The target is a jacalin-type lectin domain-containing protein from Eurotiales.

Target sequence: MGEMTLQVPIDTPKQVQKGCDAMKDAPTIPADLKAYFRPVWMVLKNKTQFSINPDGTYFYSGCLHGESSNTSAYNVSGFGARNSWGGTTGGARFKIKLDQNNEVVFVIGFSNPYVGYYGAHIEESWDIKKNGYAKVAENGNNIESIHTYKGTSSSGAPLKFRLRLSIVSGQTMTITVVQEVWEEE

Starting minibinder sequence: MEKMPKLDPSPFKDMDPTPKYLEIIEFDHELNLKKARDEEDRKQAEENFKTIIKIYEEKLKEKEKKQ

This is the structural model for those sequences.
């Protein structure tokens, strides 16, 4: 895959670690969601300097519980999905705007059928159905961003990074986006 | 080591047996078959499906009596 040039300063490894160390605790499943049958509680951990913004959902069964919102740099958010008597199966898309010219788009798939195992999948893609929801028979996965990104720190030091995206299935489905930064020789 | 859980029928006693809900039951059953890790899981998934379909049919019959 290619290497892209970033137009904004890249946080250093120390700055990324400091942001991660200061992250808030993950929100717990709301009581009103927990009362539904077979709910899905999703936690998004943003371990990057960039905002991660929701960009739509698709449900084969179920619906969102409330609204999903932007997850600011080095922050955490939660959102839910539920149904009455069937399982909950769907997908969601997110955008990470890196600068004016660079954007990362990813989708997740999630399932909590009327009985059985939880399912989860994450992929860098626009296609909620094909690359999210259709792959929910998986138990989660871990991927690297398609591109690496290069630029400079706020002090001018040359840096590169990639994103690492993961989802773990379970009662709480944890989505983690990590900014892995390194120095160029 | 975890097995496909046995369906607890109690949450479904107030089910509304709409055609859409049947589609969801069938979709979830196929998903459970795809997630089944061995033959024991498949047998449990089939047993669970039979149970929820039986409940669906009973509720549909009750709904038809109230028309």

All structures and binding outcomes described here are computed, not measured.

## Mutant 1: M15V/N32Y

Binder loop residue M15 grazes target W85, while N32 in helix 1 hydrogen-bonds to the backbone of target V115. With both mutated, predicted affinity decreases sharply, and the model finds no reliable pose. Tyrosine may be too large to replace that backbone bond, though neither mutation is tested alone.

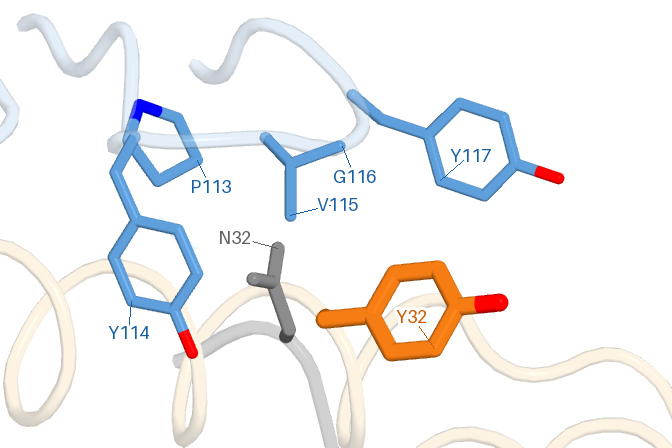
N32Y overlaid on the earlier pose, with the old side chain gray, the new one orange and target P113 through Y117 blue. In every panel, a dashed line is a polar contact in that particular model; the text goes by what most predictions agree on, which may be fewer bonds.

## Mutant 2: F27H

In helix 1, F27 rests against target Y60, T89 and Y133. Histidine is computed to be favorable, making this the best design so far. H27 still touches Y60 and T89 and now hydrogen-bonds to Y133, suggesting that this hydroxyl-rich patch prefers a polar ring.

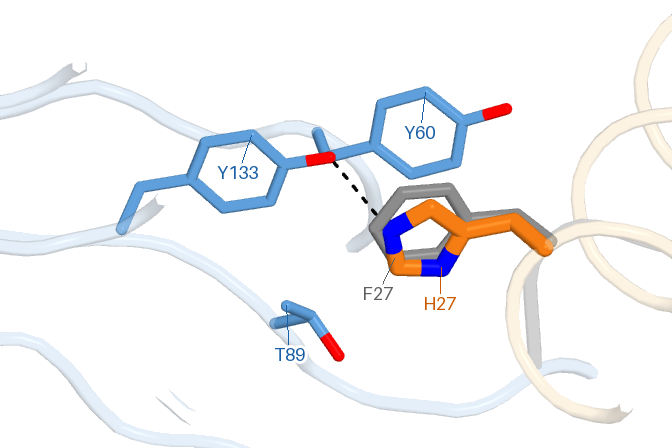
F27H beside target Y60, T89 and Y133.

## Mutant 3: R37L

R37, in the loop between the binder's helices, lies against target Y117. The mutant is predicted to bind more weakly than the best design so far. Leucine hardly reaches Y117, and binder E2, P5 and L7 lose some packing, so arginine's length probably matters.

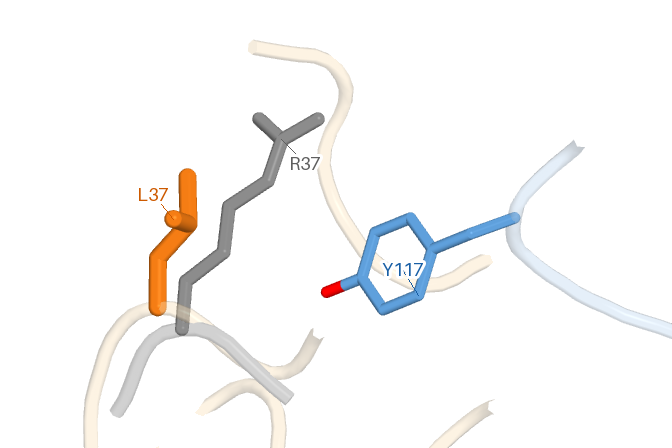
R37L next to target Y117.

## Mutant 4: L31W

L31 in helix 1 contacts target V136 and A137. Tryptophan is predicted to be very damaging. It reaches target T89, S111, Y133 and V136, but binder H27 loses T89, and binder K34 and K35 lose A137. The bulky ring appears to gain contacts at its neighbors' expense.

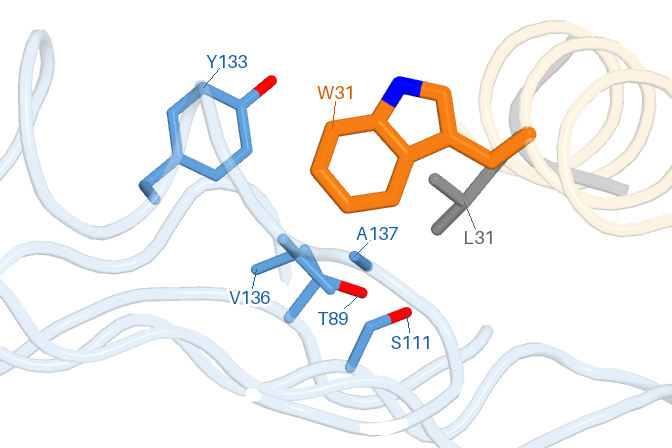
L31W among target T89, S111, Y133, V136 and A137.

## Mutant 5: Y21L/K35L

In helix 1, Y21 touches target W85 and G86 and hydrogen-bonds to the W85 backbone. Binder K35 hydrogen-bonds to target S111 and the Y117 backbone, and leans on Y117 and A137. Predicted affinity increases, and both mutations are carried forward.

L21 retains contact with W85, and L35 sits against target Y117, A137 and N139. Nonpolar packing may outweigh the lost hydrogen bonds, since burying polar groups means stripping away water. The gain cannot be assigned to either leucine alone.

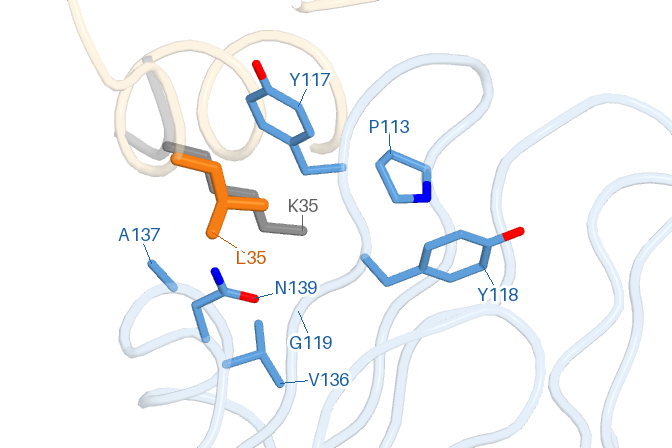
K35L with target P113, Y117, Y118, G119, V136, A137 and N139.

## Mutant 6: E23Q/H29Y

Also in helix 1, E23 hydrogen-bonds through its backbone to target Y60, and H29 only brushes target Y114. This mutant is predicted to bind more tightly and becomes the best design so far. Q23 and Y29 make the same contacts as their predecessors, leaving the gain unexplained.

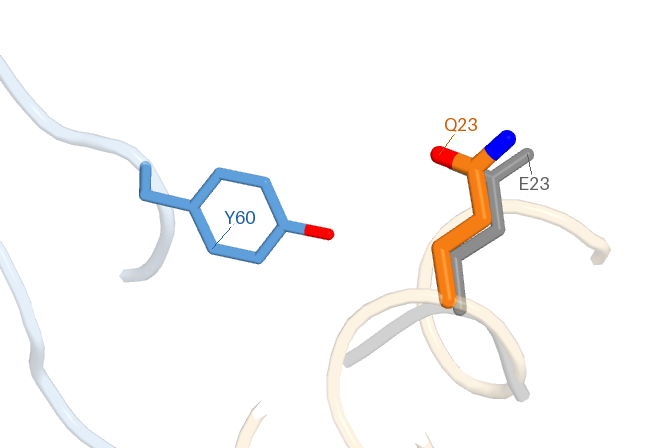
E23Q beside target Y60.

## Mutant 7: E2I/R37V

Binder loop residues E2 and R37 both contact target Y117. By the model, the mutant is far less likely to bind, and its placement is uncertain. Short, branched side chains may fail to reach the tyrosine, as with R37L, but E2I could also contribute.

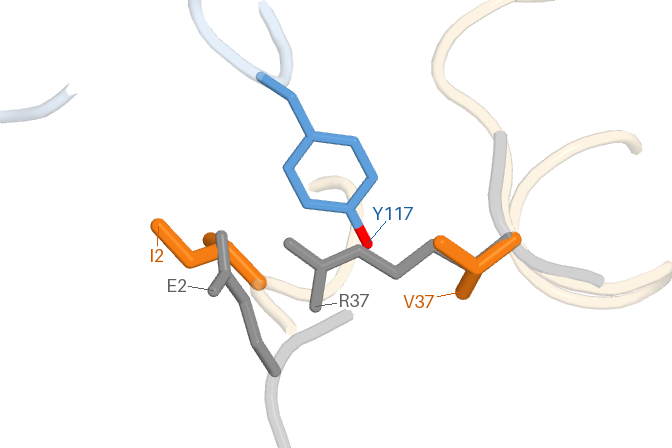
E2I/R37V overlaid on the earlier pose, near target Y117.

## Mutant 8: L7R/D14K

In the binder's N-terminal loop, L7 lies against target Y114 and V115, and D14 skims target W85. The pair of mutations is computed to be highly unfavorable. No dependable complex emerges, possibly because a charged arginine suits the hydrophobic patch poorly.

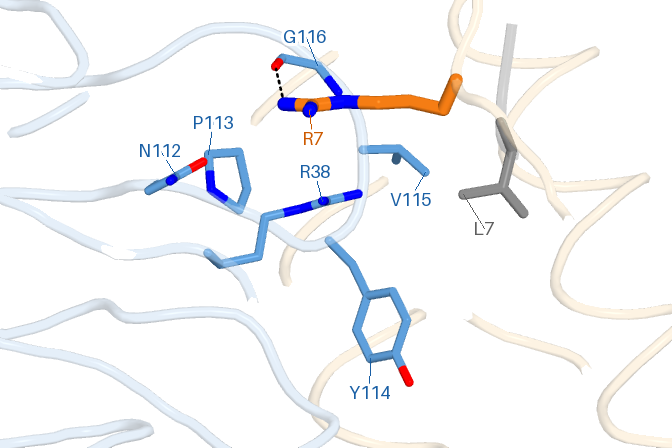
L7R with target R38 and N112 through G116.

## Mutant 9: H27R

Binder H27 touches target Y60, T89 and Y133 and hydrogen-bonds to Y133. Arginine greatly decreases predicted affinity. It keeps the hydrogen bond and both tyrosine contacts but loses T89. Since phenylalanine and histidine both reach T89, a compact ring seems to matter as well as polarity.

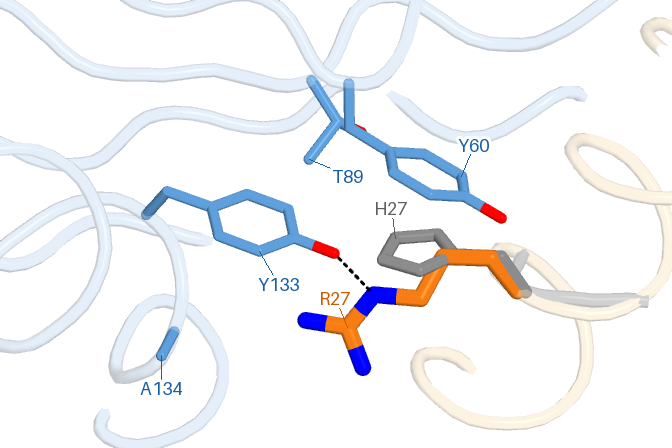
H27R among target Y60, T89, Y133 and A134.

## Mutant 10: N48M

From helix 2, N48 contacts target V115. The mutant is predicted to bind much more weakly. Methionine is chemically a reasonable partner for valine, and without a trustworthy pose there are no contacts to explain the loss.

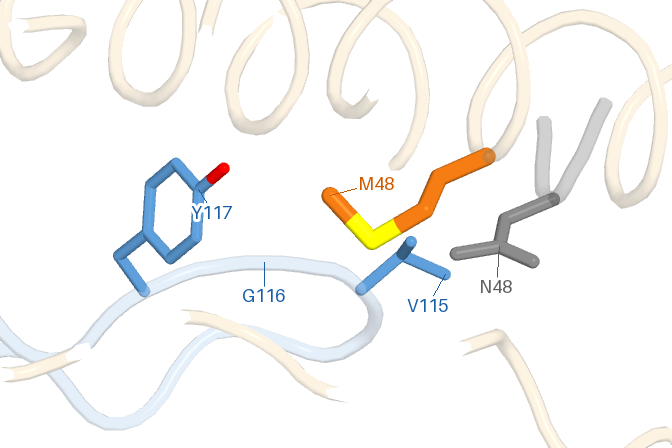
N48M near target V115, G116 and Y117.

## Mutant 11: I24E/L35R

Along helix 1, I24 covers target S61 and G86, and L35 meets target Y117, A137 and N139. The combination is computed to be unfavorable and is not kept.

E24 retains S61, loses G86 and hydrogen-bonds to target N83. R35 hydrogen-bonds to target N139 and the backbones of Y117, Y118 and A137, while binder L7, K20 and L31 each lose a contact. The new bonds may not repay the cost of partly burying charges.

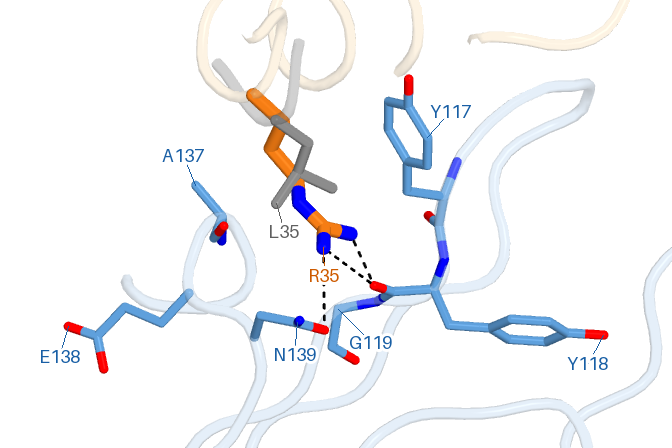
L35R with target Y117, Y118, G119, A137, E138 and N139.

## Mutant 12: D16K/L31D

Binder loop residue D16 touches target W85, and L31 nestles against target P113, V136 and A137. The mutations are predicted to be severely damaging, and the model cannot place the binder reliably. A carboxylate in L31's nonpolar site is a likely cause, although the charge reversal at 16 may add to it.

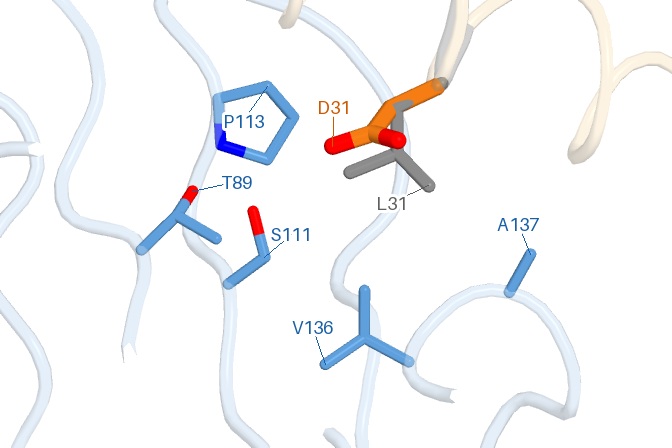
L31D overlaid on the earlier pose, with target T89, S111, P113, V136 and A137.

## Mutant 13: K3L/K20I

Near the binder's N-terminus, K3 lightly touches target Y117, while K20 in helix 1 hydrogen-bonds to the backbone of target Y60. Predicted affinity decreases steeply, and the pose is unresolved. Isoleucine's side chain cannot donate that hydrogen bond, which may explain part of the loss.

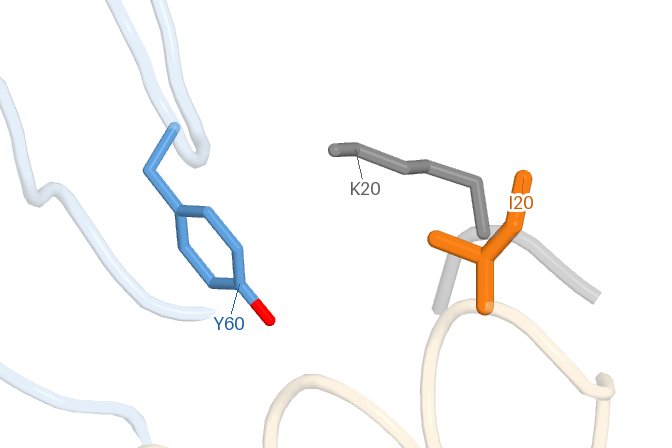
K20I beside target Y60.

## Mutant 14: F12S/D16G

In the N-terminal loop, F12 packs against target F37 and W85, and D16 also meets W85. The model rates this mutant much less likely to bind and gives no convincing arrangement. Serine and glycine probably leave the aromatic patch uncovered, and glycine may also loosen the loop.

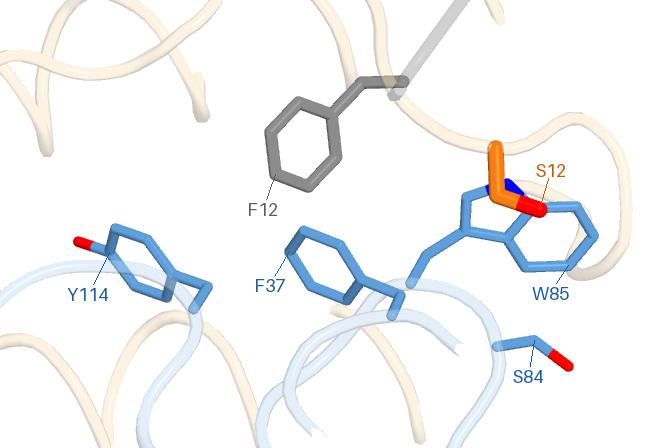
F12S overlaid on the earlier pose, with target F37, S84, W85 and Y114.

## Mutant 15: M15I/K34F

Binder loop residue M15 has marginal contact with target W85, and K34 in helix 1 rests on target A137. This pairing is computed to be strongly unfavorable. With no reliable structure, the cause is unclear. Both mutants at 15 introduce a β-branched residue that might distort the loop, but each carries another mutation.

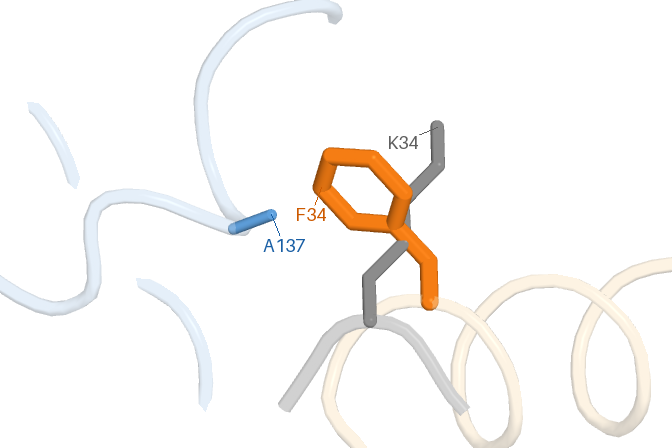
K34F next to target A137.

## Mutant 16: L7Y/D14I

Binder L7 contacts target Y114 and V115, while D14 sits at the edge of target W85. Binding is predicted to be far weaker, with no well-defined pose. Tyrosine, like arginine, may be too large or polar for position 7, but both mutants also remove D14, which could matter instead.

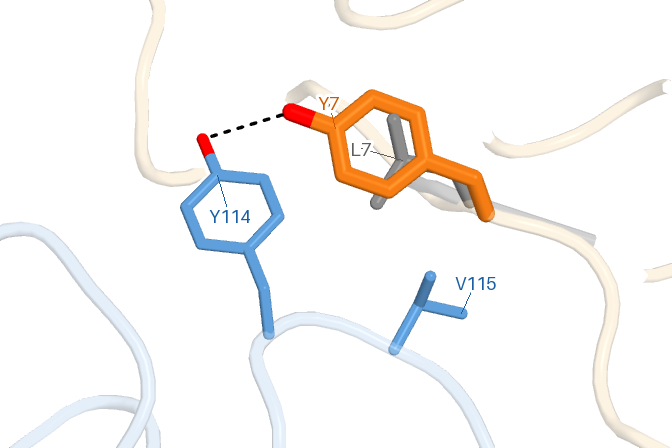
L7Y beside target Y114 and V115.

## The final design and what the predictions favor

The best design overall is mutant 6, carrying Y21L/E23Q/F27H/H29Y/K35L. It is predicted to bind far more tightly than the starting design, with a confidently modelled interface.

Final sequence: MEKMPKLDPSPFKDMDPTPKLLQIIEHDYELNLKLARDEEDRKQAEENFKTIIKIYEEKLKEKEKKQ

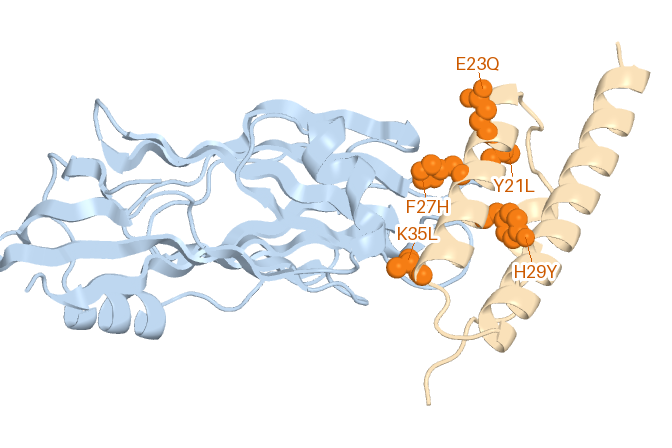
The final complex, with the target pale blue, the binder pale orange and side chains that differ from the start as orange spheres.

The predictions favor a binder whose helix 1 carries the core of the interface. Position 27 does best with a compact polar ring that reaches target T89 and hydrogen-bonds to Y133. Position 31 favors leucine against target P113, V136 and A137. Aliphatic side chains also suit 21, 24 and 35, though that evidence comes from paired mutations. Binder K20, D28 and N32 supply hydrogen bonds to the target backbone, with D28 untested by mutation.

Around this helix, the favored design keeps aromatic F12 on target F37 and W85, aliphatic L7 on target Y114 and V115, long R37 on target Y117, and N48 on target V115. The predictions disfavor arginine at 27, tryptophan at 31, leucine at 37 and methionine at 48. Less directly, they argue against shrinking the loop's contact residues or replacing nonpolar contacts with charges, even when those charges add hydrogen bonds.